Recognition of a cyanobacterial polyketide cyclase/dehydrase by a helical minibinder

A largely nonpolar protein surface offers plenty of area to bury but few charges or polar side chains to fix a partner's orientation. This site on a polyketide cyclase/dehydrase from Oscillatoriales poses that problem: a leucine-rich helix lies among loops bearing prolines, glycines and aromatic rings. The binder is a three-helix protein of 77 residues. All structures and binding effects described here are computed, and none is measured in a laboratory.

Target sequence: MLVKTNAVVEIAASPEVVFDFVTSLSNLPKVFRGYGPIPAIIKAEMADGGEMREGGVRRIENSDASVIDEEIITFKKPERQTYRLVRGFKFPISLLIESGGGDWNFTPTAKGTRIDWEFYFMLTSPVFYPLGLLLVQVFMQKAMQQCLDNIQEYLANPSELIV

Starting binder: SELNRELLKGFEELADLMEAAINADDLPGALQKVRDKVREVVHLFLGPSEESDKIAEITFGFLLYLYEAWAKRAHAQ

Predicted structure:
Amino acid sequence: MLVKTNAVVEIAASPEVVFDFVTSLSNLPKVFRGYGPIPAIIKAEMADGGEMREGGVRRIENSDASVIDEEIITFKKPERQTYRLVRGFKFPISLLIESGGGDWNFTPTAKGTRIDWEFYFMLTSPVFYPLGLLLVQVFMQKAMQQCLDNIQEYLANPSELIV
Amino acid sequence: SELNRELLKGFEELADLMEAAINADDLPGALQKVRDKVREVVHLFLGPSEESDKIAEITFGFLLYLYEAWAKRAHAQ
Repeated sequence: MLVKTNAVVEIAASPEVVFDFVTSLSNLPKVFRGYGPIPAIIKAEMADGGEMREGGVRRIENSDASVIDEEIITFKKPERQTYRLVRGFKFPISLLIESGGGDWNFTPTAKGTRIDWEFYFMLTSPVFYPLGLLLVQVFMQKAMQQCLDNIQEYLANPSELIV
Repeated sequence: SELNRELLKGFEELADLMEAAINADDLPGALQKVRDKVREVVHLFLGPSEESDKIAEITFGFLLYLYEAWAKRAHAQ
């Protein structure tokens, strides 16, 4: 059974600038700071040391010592990145969550760029649906929205960011 | 939908109760409020039954695990 959520922000910068910022692995720890039981990202890197690309795996080290591997499915600069969580769920979380994924859309606007970020978990059993909804629609959603707001703050002050 | 809106409100209240428990002077009392709220939300989704009561207890057990992880990070900062 799938549970999902989304977060949205508008950024006063071009889609190319926003996409490059969000997809730069060194920026993830600066902006994704977690919320409640959702850990912050401490480090992100490609598992093979290469560049971000479709079929590549980014390795996310979190503040709770968990390590999550995310396979990049779509990487279409400057408009879209999608990914799937492929490894790293440990007991007891692995009892709840079979898989997950995300979908970032970057749309030009009159004032810059709108980010639409969708996220889902695939639950191991429908009996966990209330817990899954809480994790995704309250905790993960707040972590995601704070991340987008942090991105907005970071990009509001670069010298080229006047829109 | 009306059900989704009520579930989200219940989840937001549940998150607030969990956050309040982080620094509560009466931790057993604060966690009892979380437990009662979990049961309320589970009953809203599944209806009241012996089965949904068991699911609520299992759900509360997972929330205790998540609460402990949250509390450790909050107190370490």

Each mutant is compared with the template, the best design up to that point, beginning with the starting binder. Swaps are always made in the binder.

Mutant 1. F45W enlarges an aromatic residue on helix 2 that rests against the target's Y129 and P130. The swap is predicted to stabilize the complex, and this mutant becomes the template. Tryptophan keeps both partners, reaches target M1 and forms a hydrogen bond to the backbone of P126. Binder V41 and I58 also gain contact with target P130 and F128, respectively. The broader ring and its NH donor, which phenylalanine lacks, probably suit a patch where nonpolar side chains adjoin accessible backbone.

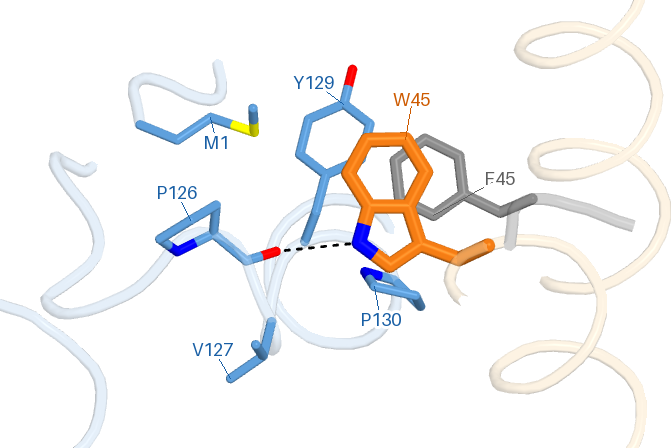
F45W beside target M1, P126, Y129 and P130, with the old side chain in gray, the new one in orange and target residues in blue. In every panel, a dashed line is a polar contact in that particular model; the text goes by what most predictions agree on, which may be fewer bonds.

Mutant 2. R73V replaces a helix 3 arginine that donates hydrogen bonds to the target backbone at G36 and I38. Predicted binding is much weaker, and the template stands. The mutant cannot be placed reliably on the target. Valine has neither the reach nor the side-chain donors of arginine, so the likely cost is a lost polar attachment to this loop.

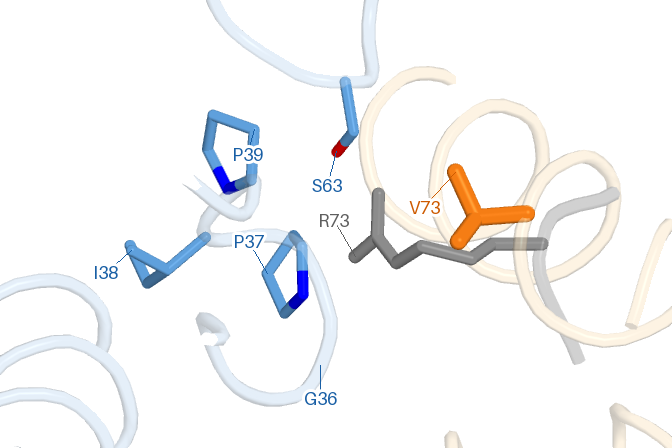
R73V with target residues G36 to P39 and S63.

Mutant 3. W70Y exchanges aromatic rings on helix 3, where tryptophan lies against target G36, P37 and F139. The mutant is predicted to bind far worse and is set aside. No dependable binding geometry emerges. The fused rings of tryptophan may span the gap between the target's loop and helix in a way that a single ring cannot.

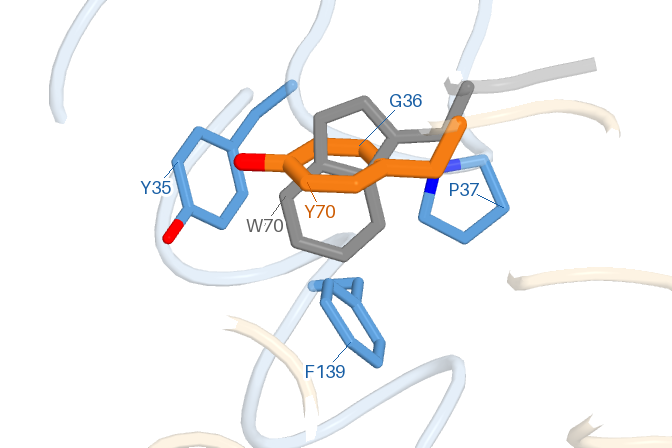
W70Y among target Y35, G36, P37 and F139.

Mutant 4. L7R puts a charge on helix 1 in place of a leucine that touches target Y129. The swap is predicted to weaken binding, so leucine stays. Arginine finds no lasting partner. Nearby, binder V41 leaves target P130, and binder W45 gains L133 but loses M1 and its hydrogen bond to P126. Leucine plausibly supports a small nonpolar cluster that a flexible, strongly hydrated side chain unsettles.

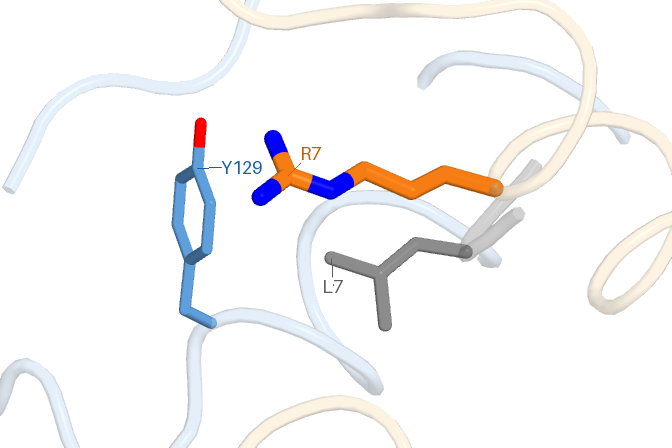
L7R next to target Y129.

Mutant 5. L66N substitutes an amide for a helix 3 leucine in contact with target P37 and L135. This is predicted to destabilize the complex greatly, and the template is unchanged. The model gives no trustworthy arrangement of the two chains. Asparagine would presumably have to shed water among nonpolar side chains that offer no hydrogen bonds in return.

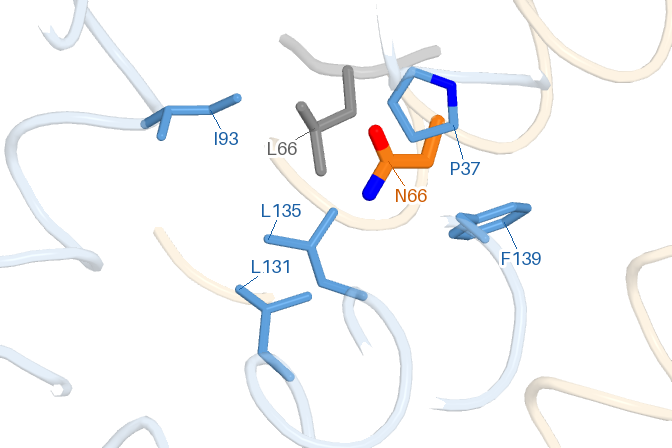
L66N amid target P37, I93, L131, L135 and F139.

Mutant 6. W70Q trades the indole that meets target G36, P37 and F139 for a flexible polar chain. Predicted binding is far weaker, and tryptophan is retained. The mutant's position on the target is uncertain. Glutamine can donate a hydrogen bond, as tryptophan can, which suggests that the missing property is the broad, flat surface.

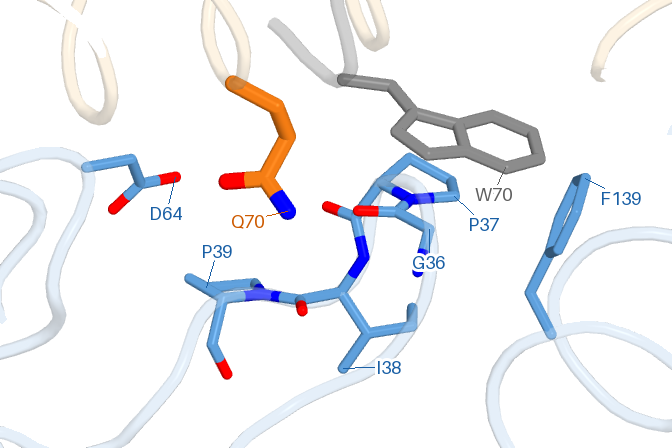
W70Q laid onto the template's pose, with target G36, P37, I38 and F139.

Mutant 7. L63Q introduces a polar side chain on helix 3, where leucine meets L131 and L134 of the target helix. The mutant is predicted to bind much worse and is not kept. It yields no well-defined complex to inspect. An amide facing two leucines would probably be buried without a hydrogen-bonding partner, and glutamine's extra length may add to the difficulty.

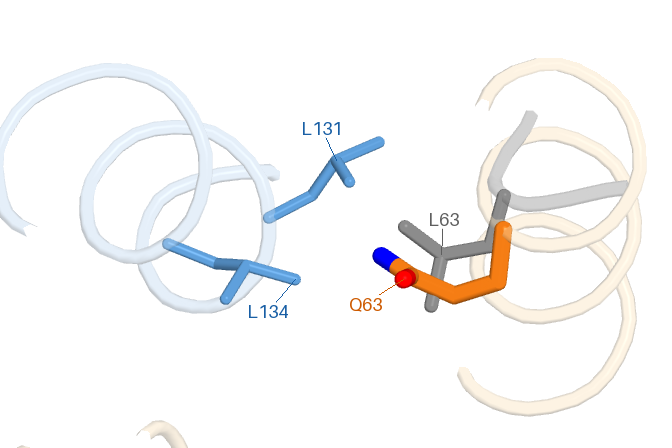
L63Q opposite target L131 and L134.

Mutant 8. L63V shortens the same leucine, which lies against target L131 and L134, by one carbon. The swap is predicted to strengthen binding greatly and joins F45W in the template. Valine only grazes those leucines. Elsewhere, binder N4 gains a hydrogen bond to target Y129 and binder L7 reaches L133, while binder F62 parts from F128. A compact nonpolar residue may let the target helix settle more favorably against the binder, with the benefit appearing along helix 1.

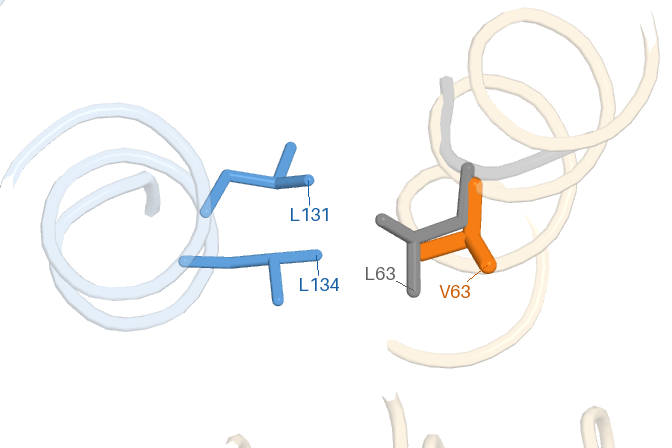
L63V opposite target L131 and L134.

Mutant 9. V63W places an indole where valine lightly brushes target L131 and L134. It is predicted to destabilize the complex severely, and valine remains. No credible docked structure results. Crowding is the likely cause: among the nonpolar residues compared here, predicted binding weakens as size grows from valine to leucine to tryptophan.

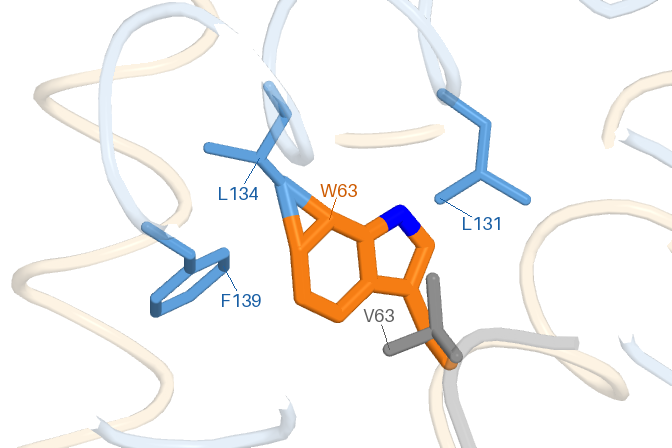
V63W with target L131, L134 and F139.

Mutant 10. T59Q lengthens a helix 3 threonine that makes only glancing contact with target L131. Predicted binding is weaker, so the template keeps threonine. Glutamine does form a hydrogen bond to the backbone of target V127. That bond may not repay the cost of dehydrating and immobilizing a longer side chain.

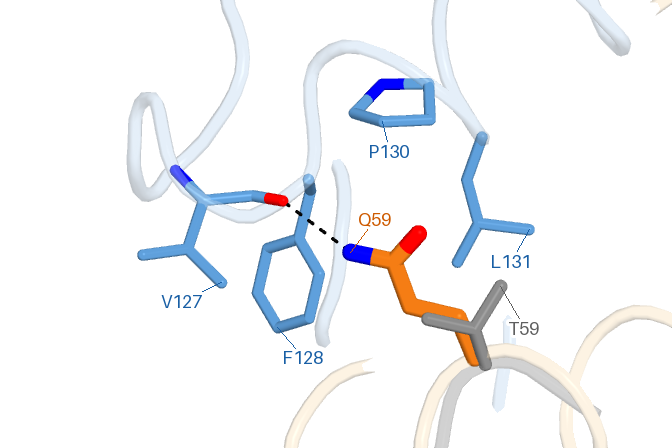
T59Q near target V127, F128, P130 and L131.

Mutant 11. W45Y changes the helix 2 ring that covers target M1, Y129 and P130 and bonds to the backbone of P126. Predicted binding is about the same, and tryptophan stays in the template. Tyrosine gives up M1 but preserves the other contacts, with its hydroxyl supplying the hydrogen bond. Taken with the original phenylalanine, this suggests that an aromatic ring bearing a donor is what matters, and that reaching M1 adds little.

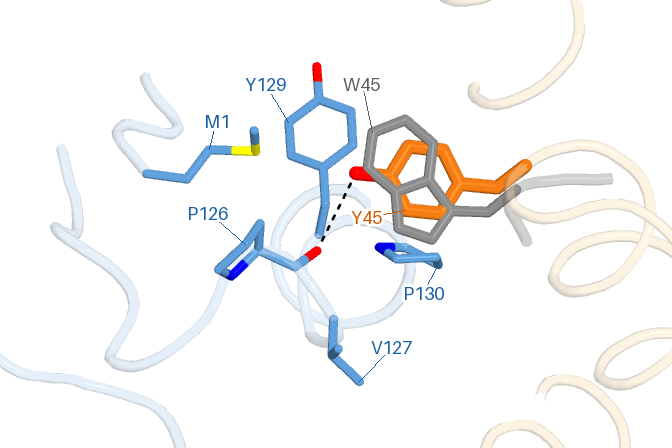
W45Y beside target M1, P126, Y129 and P130.

Mutant 12. T59A trims the threonine at the edge of target L131 to a methyl group. The mutant is predicted to bind worse and is dropped. Alanine sits against L131, but farther along helix 3, binder R73 loses its hydrogen bond to target I38. Since both a longer and a shorter residue fare worse, threonine's shape may help position the helix, although the local contacts do not show how.

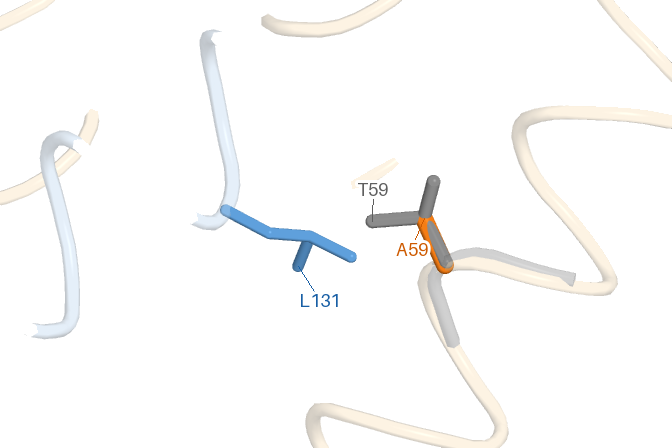
T59A next to target L131.

Mutant 13. Y65T removes a helix 3 ring that leans on target P92 and I93. The predicted stability of the complex is essentially unchanged, and the template keeps tyrosine. Threonine holds only P92. Binder W45 and F62 pick up target V127 and F128, respectively, while W45 loses M1 and its bond to P126, and binder L7 leaves Y129. These shifts may roughly cancel, and the ring at position 65 appears dispensable.

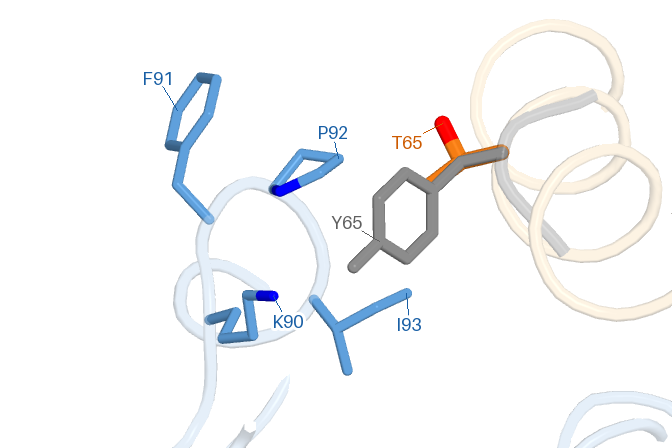
Y65T alongside target K90, F91, P92 and I93.

Mutant 14. W70V puts a small branched residue in place of the tryptophan bridging target G36, P37 and F139. The swap is predicted to weaken binding sharply and is not carried forward. Valine touches target Y35 and F139 but misses G36 and P37. Binder L66 and Y67 now meet F139 in place of A15 and M18, and L66 loses target L135. With tyrosine and glutamine also disfavored, the size and shape of the indole seem to organize this whole region.

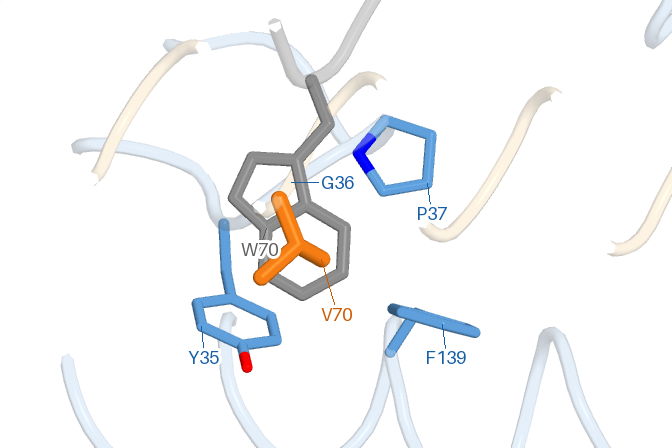
W70V among target Y35, G36, P37 and F139.

Mutant 15. R73V is now made in the template carrying V63, where the arginine bonds to the target backbone at R33, G36 and I38. Predicted binding is weaker, and arginine is kept. Valine makes no persistent contact, binder N4 and L7 both lose their hold on target Y129, and binder W45 loses M1. The penalty is milder than in mutant 2, perhaps because a better fit around position 63 helps hold the binder in place without the arginine.

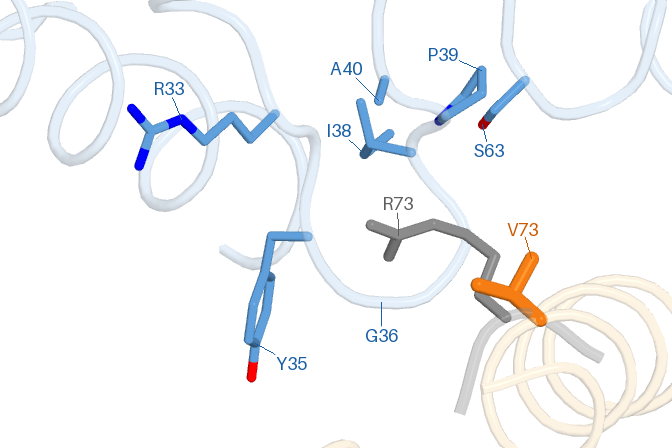
R73V with target loop residues including R33, G36 and I38.

Mutant 16. F11A strips the ring from a helix 1 phenylalanine that presses on target P130, L133 and L134. The mutant is predicted to bind far better and becomes the template. Alanine gives up P130 but still touches L133 and L134, and binder F62 regains target F128. As at position 63, a bulky residue facing the target helix may have hindered close approach. The contacts alone do not account for so large a gain.

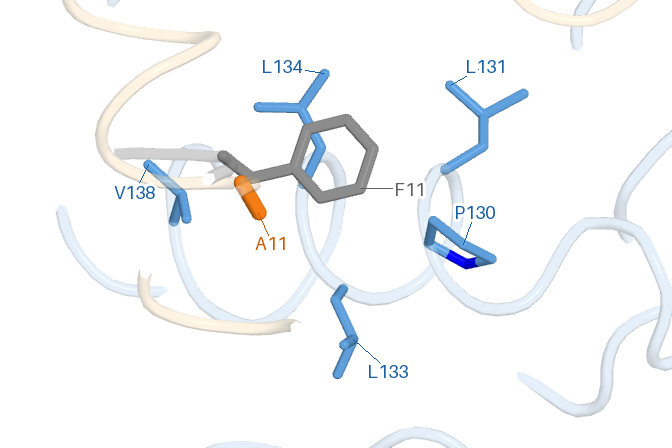
F11A facing target P130, L131, L133, L134 and V138.

The best design overall is F11A/F45W/L63V, which is predicted to bind far better than the starting binder and has a confidently modelled interface.

Final binder: SELNRELLKGAEELADLMEAAINADDLPGALQKVRDKVREVVHLWLGPSEESDKIAEITFGFVLYLYEAWAKRAHAQ

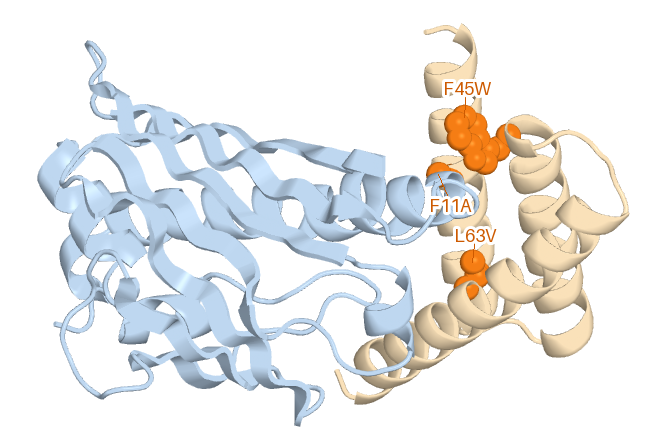
The whole final complex, with the target in pale blue, the binder in pale orange and the side chains of F11A/F45W/L63V as orange spheres.

The predictions favor a binder that leaves room for the target helix. Positions 11 and 63, both facing target L134, do best with small nonpolar residues, alanine and valine respectively. Around them, binder L7 and L66 are better as leucine than as the charged or polar alternatives tried. Binder L14, A15, M18 and F62 extend the modelled nonpolar surface, though no swap tests them.

Larger side chains are favored where the binder meets the target's loops. Position 70 calls for tryptophan between target G36, P37 and F139, and position 73 for arginine directed at the backbone of R33, G36 and I38. Position 45 takes an aromatic donor, tryptophan or tyrosine, that can reach the backbone of target P126. Threonine is preferred at 59, while 65 accepts tyrosine or threonine. The predictions argue against amides at 63 or 66, bulk at 11 or 63, and smaller substitutes for W70 or R73.